The starting design is a 64-residue minibinder with three helices, modelled against a Shewanella anti-sigma factor antagonist from a chemotaxis locus.

Target sequence: MPINIVLKDQSIKVNLTEELTIYSVMEFRDALVGHLQPGVDISVDLSQVTEVDTAGLQWLLALKGLNVVQRVEFCHHSKAVIDALELSGLSGTFDDTIVISSEVRL

Starting binder: MKFTEEELRESFLKIFKKYYKEIEEKYKGNESEHIKKFLEDLAISIKLLENGEDPFEYLYYKKN

Folding the sequences together gives this model.
Amino acid sequence: MPINIVLKDQSIKVNLTEELTIYSVMEFRDALVGHLQPGVDISVDLSQVTEVDTAGLQWLLALKGLNVVQRVEFCHHSKAVIDALELSGLSGTFDDTIVISSEVRL
Amino acid sequence: MKFTEEELRESFLKIFKKYYKEIEEKYKGNESEHIKKFLEDLAISIKLLENGEDPFEYLYYKKN
């Protein structure tokens, strides 16, 4: 299963691995929904993601727009995620919610 | 936690419309093939969400 959710205090840490695609996004949604509550911070680690399609990008947008939680942050983008965001015109859109390493920020 | 499907749909709809507008405005006249494709898929997802449907199920059926 390419998603690992760790609950700690008022935080949810989500580790996504392998593919963020149409074959995995509904499983991610179903796994995460049961943990959403007001005042929660969500940190999504993307460092292990190796493949992204349009459904995966829409899912990332959906997470960014969740208004029932306090904050959603995206951490440690993989090359696959960075490339997909740039190809789709989204790289600058995620700057305020994505932790980007100095190697990535040009 | 009891977080309704309707709340999810409204959140997704709001953010999808926001980024559709921002990407379209940012790249007017300079849309690459990939940006154009992403905007087309996003517009479909927006319409599905407005009709109370799940865009991820649509994308799955489209692929299969």
């Amino acid at each position: 299963m390419p998603i690992n959710i760790v609950l700690k205090d008022q935080s949810i840490k989500v580790n996504l691995t392998e593919e963020l695609t149409i074959y995995s996004v509904m499983e991610f949604r179903d796994a995460l929904v049961g943990h959403l509550q007001p005042g929660v911070d969500i940190s999504v680690d993307l460092s292990q993601v190796t493949e992204v399609d349009t459904a995966g990008l829409q899912w990332l947008l959906a997470l960014k727009g969740l208004n029932v939680v306090q904050r959603v942050e995206f951490c440690h983008h993989s090359k696959a995620v960075i490339d997909a965001l740039e190809l789709s015109g989204l790289s600058g859109t995620f700057d305020d919610t994505i932790v980007i390493s100095s190697e990535v920020r040009l | 936690m009891k977080f309704t499907e309707e709340e999810l749909r409204e959140s997704f709809l709001k953010i999808f419309k926001k980024y559709y507008k921002e990407i379209e405005e940012k790249y007017k006249g300079n849309e690459s093939e990939h940006i154009k494709k992403f905007l087309e898929d996003l517009a479909i997802s927006i319409k599905l969400l407005e009709n109370g449907e799940d865009p991820f199920e649509y994308l799955y059926y489209k692929k299969n």

Every structure and binding outcome here is computed by prediction, and none is measured.

On the binder's first helix, F12, I15, F16 and Y19 lie along the target's helix from Q58 to G65. On the second, F38 sits among target T54, L57, L61, S88 and L90. On the third, F56, L59 and Y60 cover the region around target I22, M26 and A55, while binder D54 in the preceding loop forms a salt bridge with target R29. Each round makes several swaps in the binder and is compared with the parent, the best design so far.

Round 1 is S11A/Y27F/N64Q. Binder S11 hydrogen-bonds to target N67, Y27 rests on target G89, and N64 grazes target Y23. The variant is predicted to be affinity-preserving, and the parent stays. A11 gives up the hydrogen bond, Q64 finds no steady partner, and F27 still covers G89. Neither lost hydroxyl seems essential, though a new bond from binder K2 to the target's G34 backbone may compensate.

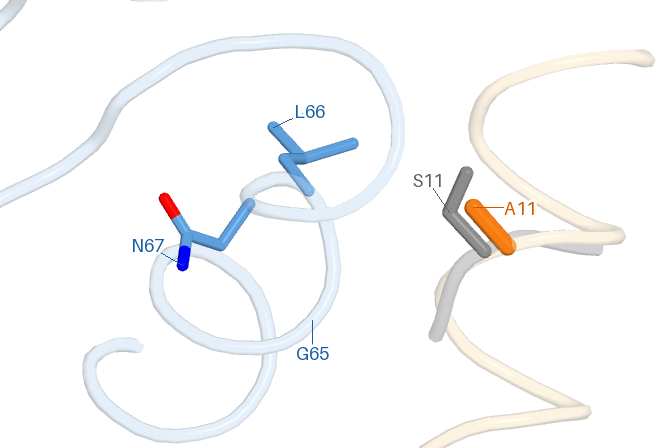
S11A beside target G65, L66 and N67, with the old side chain gray, the new one orange and target residues blue. In every panel, a dashed line is a polar contact in that particular model; the text follows the consensus of the predictions, so the two can differ.

Round 2 is I15F/F16I/F38P/F56A. Binder I15 touches target G65, F16 lies against target Q58, L61 and A62, F38 fills its site by target L57 and L90, and F56 spans target V25, M26, A55, Q58 and W59. According to the prediction, these swaps make the binder far worse at holding the target. No reliable bound arrangement emerges. Three interface rings disappear at once, and proline probably disrupts the second helix.

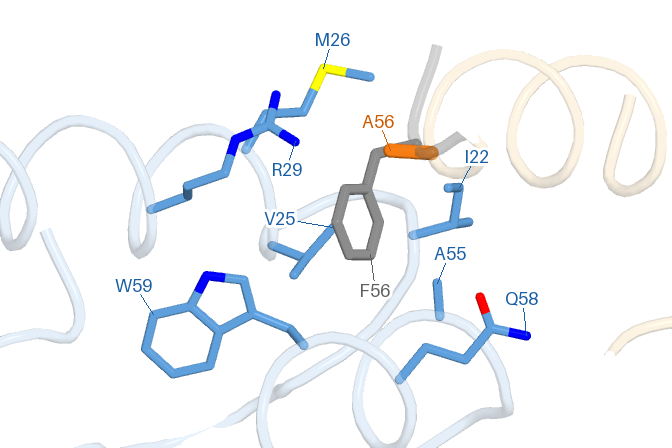
F56A with target I22, V25, M26, R29, A55, Q58 and W59.

Round 3 is L8F/F56K/L59V. Binder L8 skims target V33 and L66, F56 occupies the patch by target M26 and W59, and L59 meets target I22 and A55. This yields a binder expected to grip less firmly than the parent. F8 settles against target V33 and L36, and V59 keeps the leucine's partners. K56 retains only M26 and brings a positive charge near target R29, so lost packing and repulsion are the likely costs.

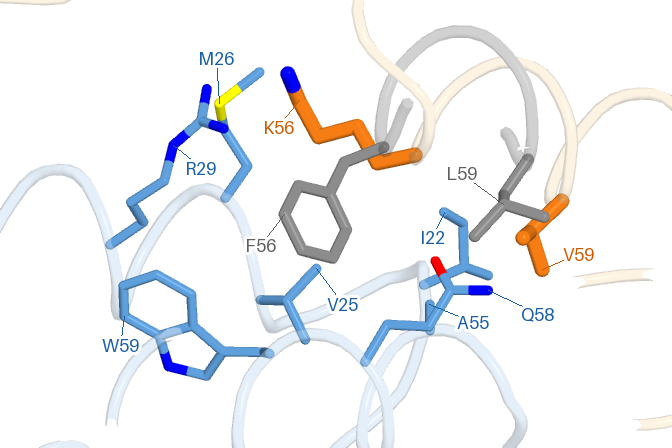
F56K and L59V near target I22, M26, R29, A55 and W59.

Round 4 is M1Y/F16E/F56V. Binder M1 brushes target L36 and Q37, while F16 and F56 both contact the target helix carrying Q58. It seems from the prediction that this variant binds far less strongly than the parent. It cannot be placed with confidence. Glutamate probably suits the nonpolar surface of target L61 and A62 poorly, and valine lacks the reach of a ring.

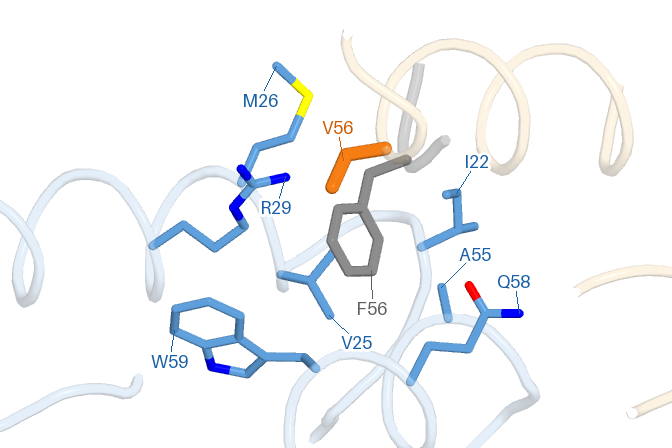
F56V facing target V25, M26, A55, Q58 and W59.

Round 5 is F3Y/Y19L/L42V/K63H. Binder F3 touches target L36 and V68, Y19 lies against target L61, K64 and T93 and hydrogen-bonds to K64, L42 meets target Q58, and K63 leans on target I22 and Y23. The variant loses a great deal of predicted affinity. With the binding mode uncertain, contacts cannot explain why, although smaller side chains at 19 and 42 could loosen the central packing.

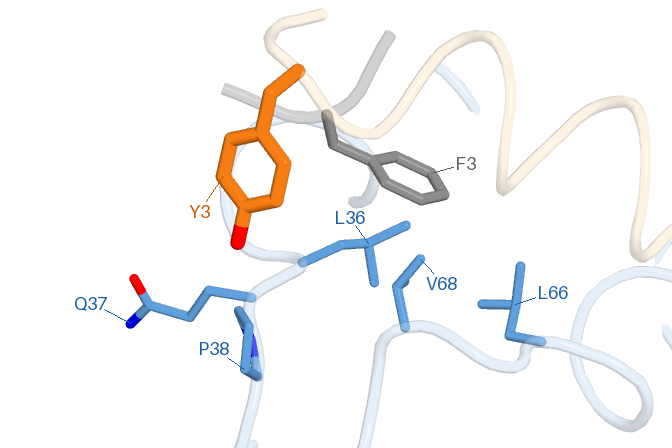
F3Y beside target L36, Q37, P38, L66 and V68.

Round 6 is K2P/F3L/F16Y/Y61K. Binder K2 and Y61 have no steady target partners, F3 sits by target L36 and V68, and F16 covers target Q58, L61 and A62. The variant is predicted to be affinity-enhancing and becomes the parent. L3 keeps both neighbors and gains a backbone-to-backbone hydrogen bond with L36, perhaps helped by proline stiffening the chain. Y16 preserves the ring's packing and adds a bond to the Q58 backbone. Either bond could contribute, but neither is tested alone.

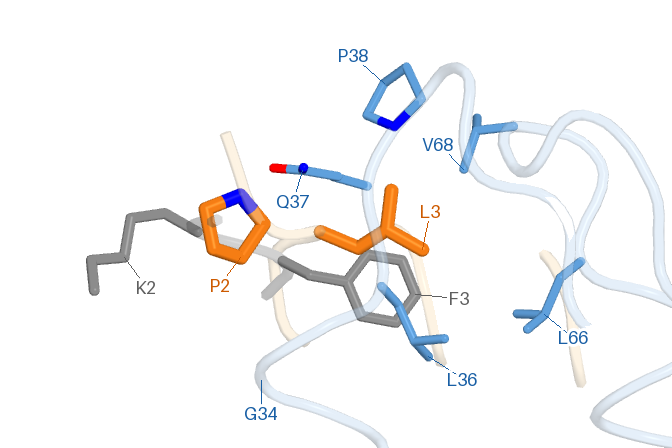
F3L and K2P near target G34, L36, Q37, P38 and V68.

Round 7 is H34Q/L59F/Y60S. Binder H34 touches target L87, L59 meets target I22 and A55, and Y60 covers target I22, Y23 and M26. According to the prediction, the binder is no better or worse at holding the target, so the swaps are dropped. Q34 still reaches L87, while F59 and S60 keep only I22. Binder D41 now hydrogen-bonds to target T54, which may offset the reduced coverage.

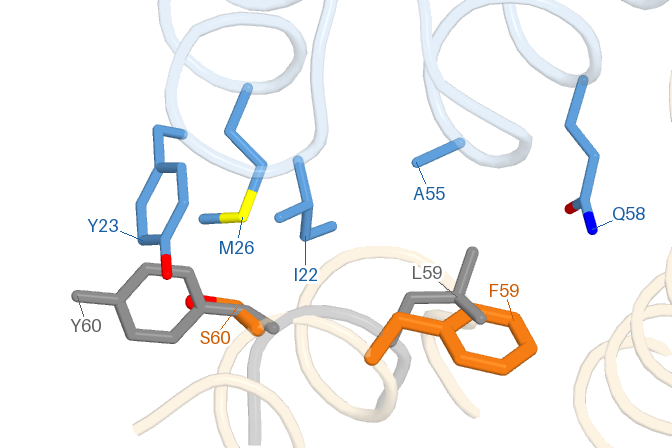
Y60S and L59F beside target I22, Y23, M26 and A55.

Round 8 is P2K/L3F/A43L, which restores two starting residues. Binder P2 skims target G34, L36 and Q37, L3 holds the backbone bond with target L36, and A43 has no regular target contact. The resulting binder is expected to grip about as firmly as the parent, which stays. F3 touches target L36 and V69 without the backbone bond, and L43 gains no partner. That bond therefore seems unlikely to explain round 6 by itself.

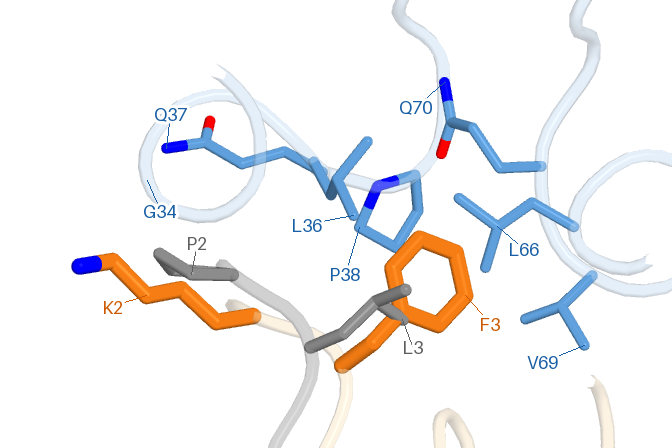
L3F and P2K near target G34, L36, Q37, P38 and V69.

Round 9 is Y16K/Y19F/F38Q/D41P. Binder Y16 bonds to the target's Q58 backbone, Y19 touches target L61 and T93, F38 nestles among the target leucines, and D41 contacts target T54 and Q58. In the prediction, this variant seems to bind far less strongly than the parent. No dependable complex forms. Polar side chains replace two rings facing target L61 and proline enters a helix, either of which might be enough.

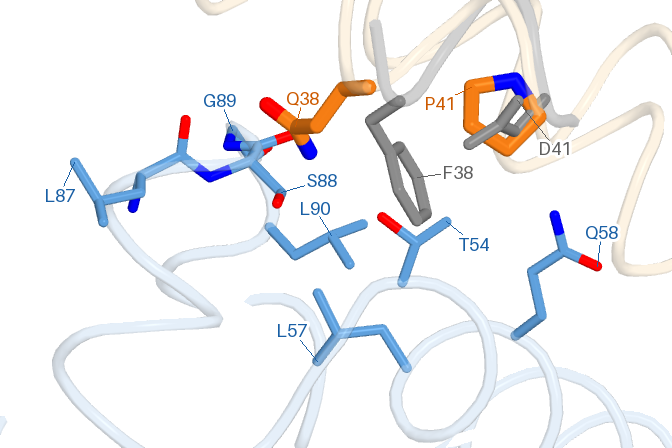
F38Q and D41P, laid onto the parent's pose, with target T54, L57, Q58, S88 and L90.

Round 10 is F12W/Y27A/L42N/N64F. Binder F12 touches target W59, A62 and L66, Y27 covers target G89, L42 meets target Q58, and N64 grazes target Y23. The variant suffers a large loss of predicted affinity. W12 keeps A62 but otherwise shifts to target R29, A27 loses contact, and N42 only skims target Q58 and L61. F64 does settle on Y23, but this apparently cannot repay the nonpolar packing lost elsewhere.

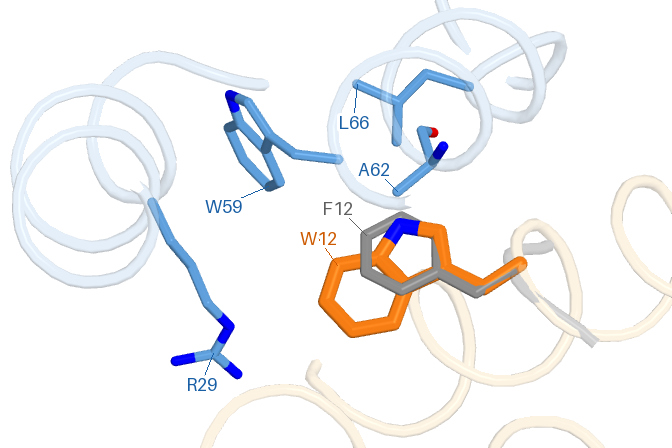
F12W with target R29, W59, A62 and L66.

Round 11 is M1N/D41E/K63R. Binder M1 brushes target L36, Q37 and P38, D41 touches target T54 and bonds through its backbone to target Q58, and K63 rests on target I22 and Y23. The variant comes out as affinity-enhancing in the prediction and is carried forward. E41 keeps the Q58 bond and adds one to T54. R63 also bonds to T54 and forms a salt bridge with target D53. Both new side chains reach farther, and arginine offers several hydrogen-bond donors, which plausibly suits this polar spot.

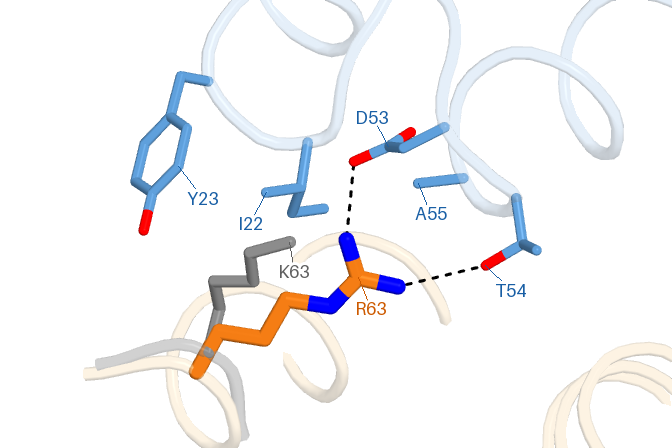
K63R beside target I22, Y23, D53, T54 and A55.

Round 12 is L3M/F12Q/Y16L/Y60F. Binder L3 bonds to target L36, F12 touches target A62 and L66, Y16 covers target Q58, L61 and A62, and Y60 spans target I22, Y23 and M26. According to the prediction, the binder holds the target about as well as before, and the parent stays. M3 keeps the backbone bond and F60 keeps all the tyrosine's partners. Q12 retains only A62 and L16 only L61, while binder H34 gains a bond to the target's L87 backbone. Rings at 12 and 16 appear dispensable in this combination.

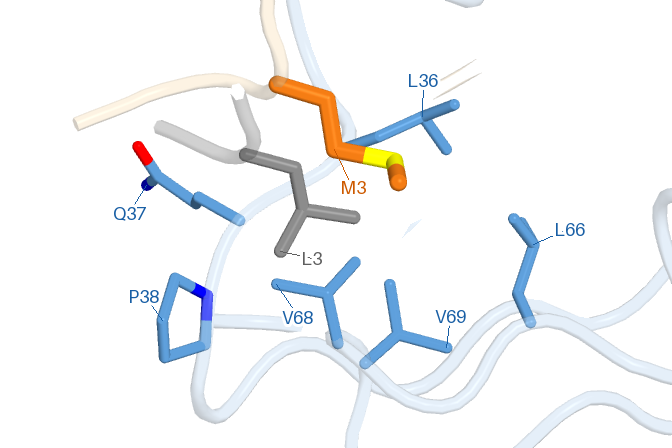
L3M near target L36, P38, L66 and V68.

Round 13 is F12M/E24Y/H34G. Binder F12 lies against target A62 and L66, E24 has no steady target partner, and H34 rests on target L87. This yields a binder predicted to grip more firmly, and it becomes the parent. M12 touches only A62, Y24 stays off the interface, and G34 just skims target L87 and S88. The gain may come next door, where binder I35 now makes a backbone-to-backbone hydrogen bond with L87. Glycine plausibly lets the chains approach, though it is not tested alone.

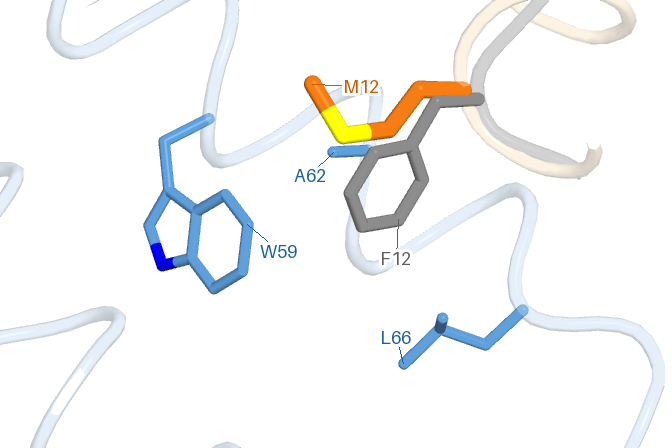
F12M beside target W59, A62 and L66.

Round 14 is K14L/Y19H/F38L/F56Y. Binder K14 has no regular target contact, Y19 meets target L61, K64 and T93, F38 fills its leucine-lined site, and F56 covers target V25, M26, Q58 and W59. The prediction suggests weaker binding than the parent's. H19 keeps only L61, L38 keeps only target L90, and the bond from binder I35 disappears. Y56 gains a bond to the W59 backbone, but the underfilled sites at 19 and 38 probably matter more.

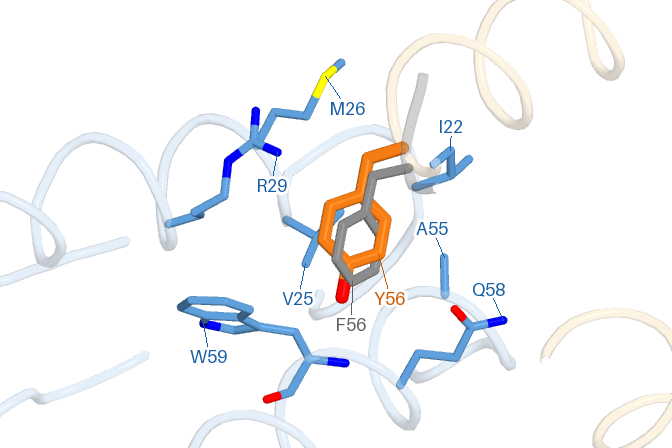
F56Y with target I22, V25, M26, R29 and W59.

Round 15 is Y27L/F38Y/D54N/F56Y. Binder Y27 covers target G89, F38 touches target L61 and its neighbors, D54 pairs with target R29, and F56 lies by target M26 and W59. The variant loses much of its predicted affinity. L27 loses contact, Y38 trades L61 for target Q58, and neutral N54 gives up the salt bridge, although binder E5 forms one with R29. Y56 bonds to the Q58 and W59 backbones. The contacts do not fully explain so large a drop, but a hydroxyl at 38 may sit poorly among leucines.

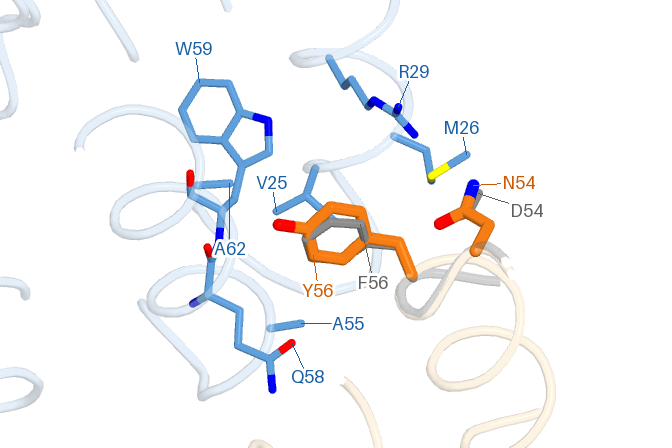
F56Y and D54N near target V25, M26, R29, Q58 and W59.

Round 16 is Y60F/R63K/N64S. Binder Y60 spans target I22, Y23 and M26, R63 engages target D53 and T54, and N64 grazes target Y23. The variant is predicted to be affinity-lowering and is dropped. F60 keeps its partners and S64 has none. K63 touches I22 but loses both polar links despite carrying the same charge. Since Y60F was tolerated in round 12, losing arginine is the likeliest cause.

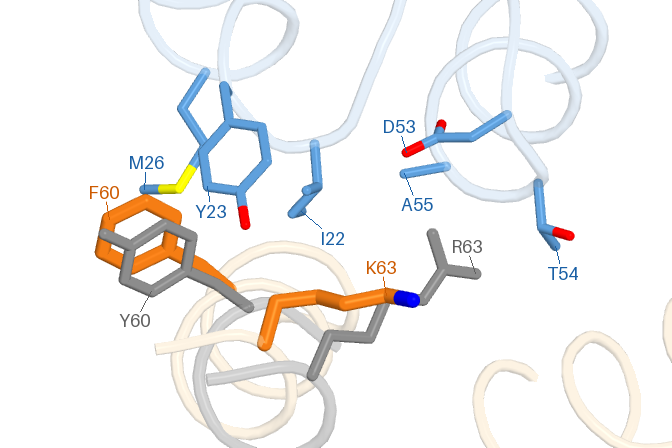
Y60F and R63K with target I22, Y23, M26, D53 and T54.

The best design comes from round 13 and combines K2P/F3L/F16Y/Y61K, M1N/D41E/K63R and F12M/E24Y/H34G. It is predicted to bind far better than the start, with a confidently modelled interface.

Final binder: NPLTEEELRESMLKIYKKYYKEIYEKYKGNESEGIKKFLEELAISIKLLENGEDPFEYLYKKRN

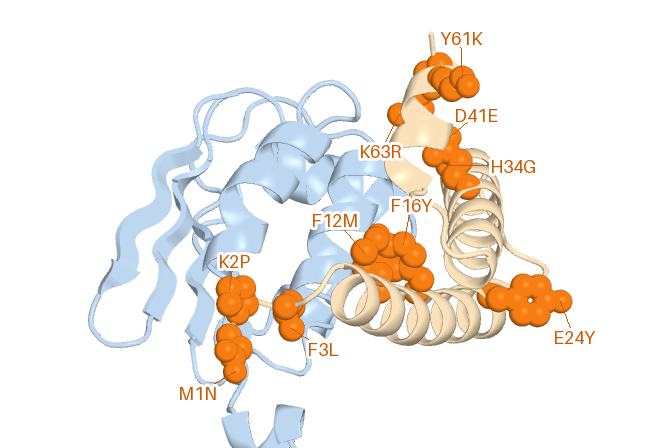
The final complex, with the target pale blue, the binder pale orange and side chains that differ from the start as orange spheres.

For this target, the predictions favor a nonpolar center with well-placed polar contacts around it. That means phenylalanine at binder 38 against target L57, L61 and L90, and at binder 56 against target V25, M26 and W59. Binder Y19 and L42 are also worth keeping. Every variant altering one of these four fares worse, though always with other swaps present. Binder 16 suits tyrosine and can tolerate leucine, and binder 27 seems to need a ring over target G89.

Among polar contacts, the predictions favor binder R63 and E41 at target D53 and T54, binder D54 opposite target R29, and glycine at binder 34 beside the backbone bond to target L87. Binder positions 3, 12, 59 and 60 allow more variety. They argue against proline within the second helix, charge at 16 or 56, and shrinking the central side chains, losses that an extra hydrogen bond does not reliably repay.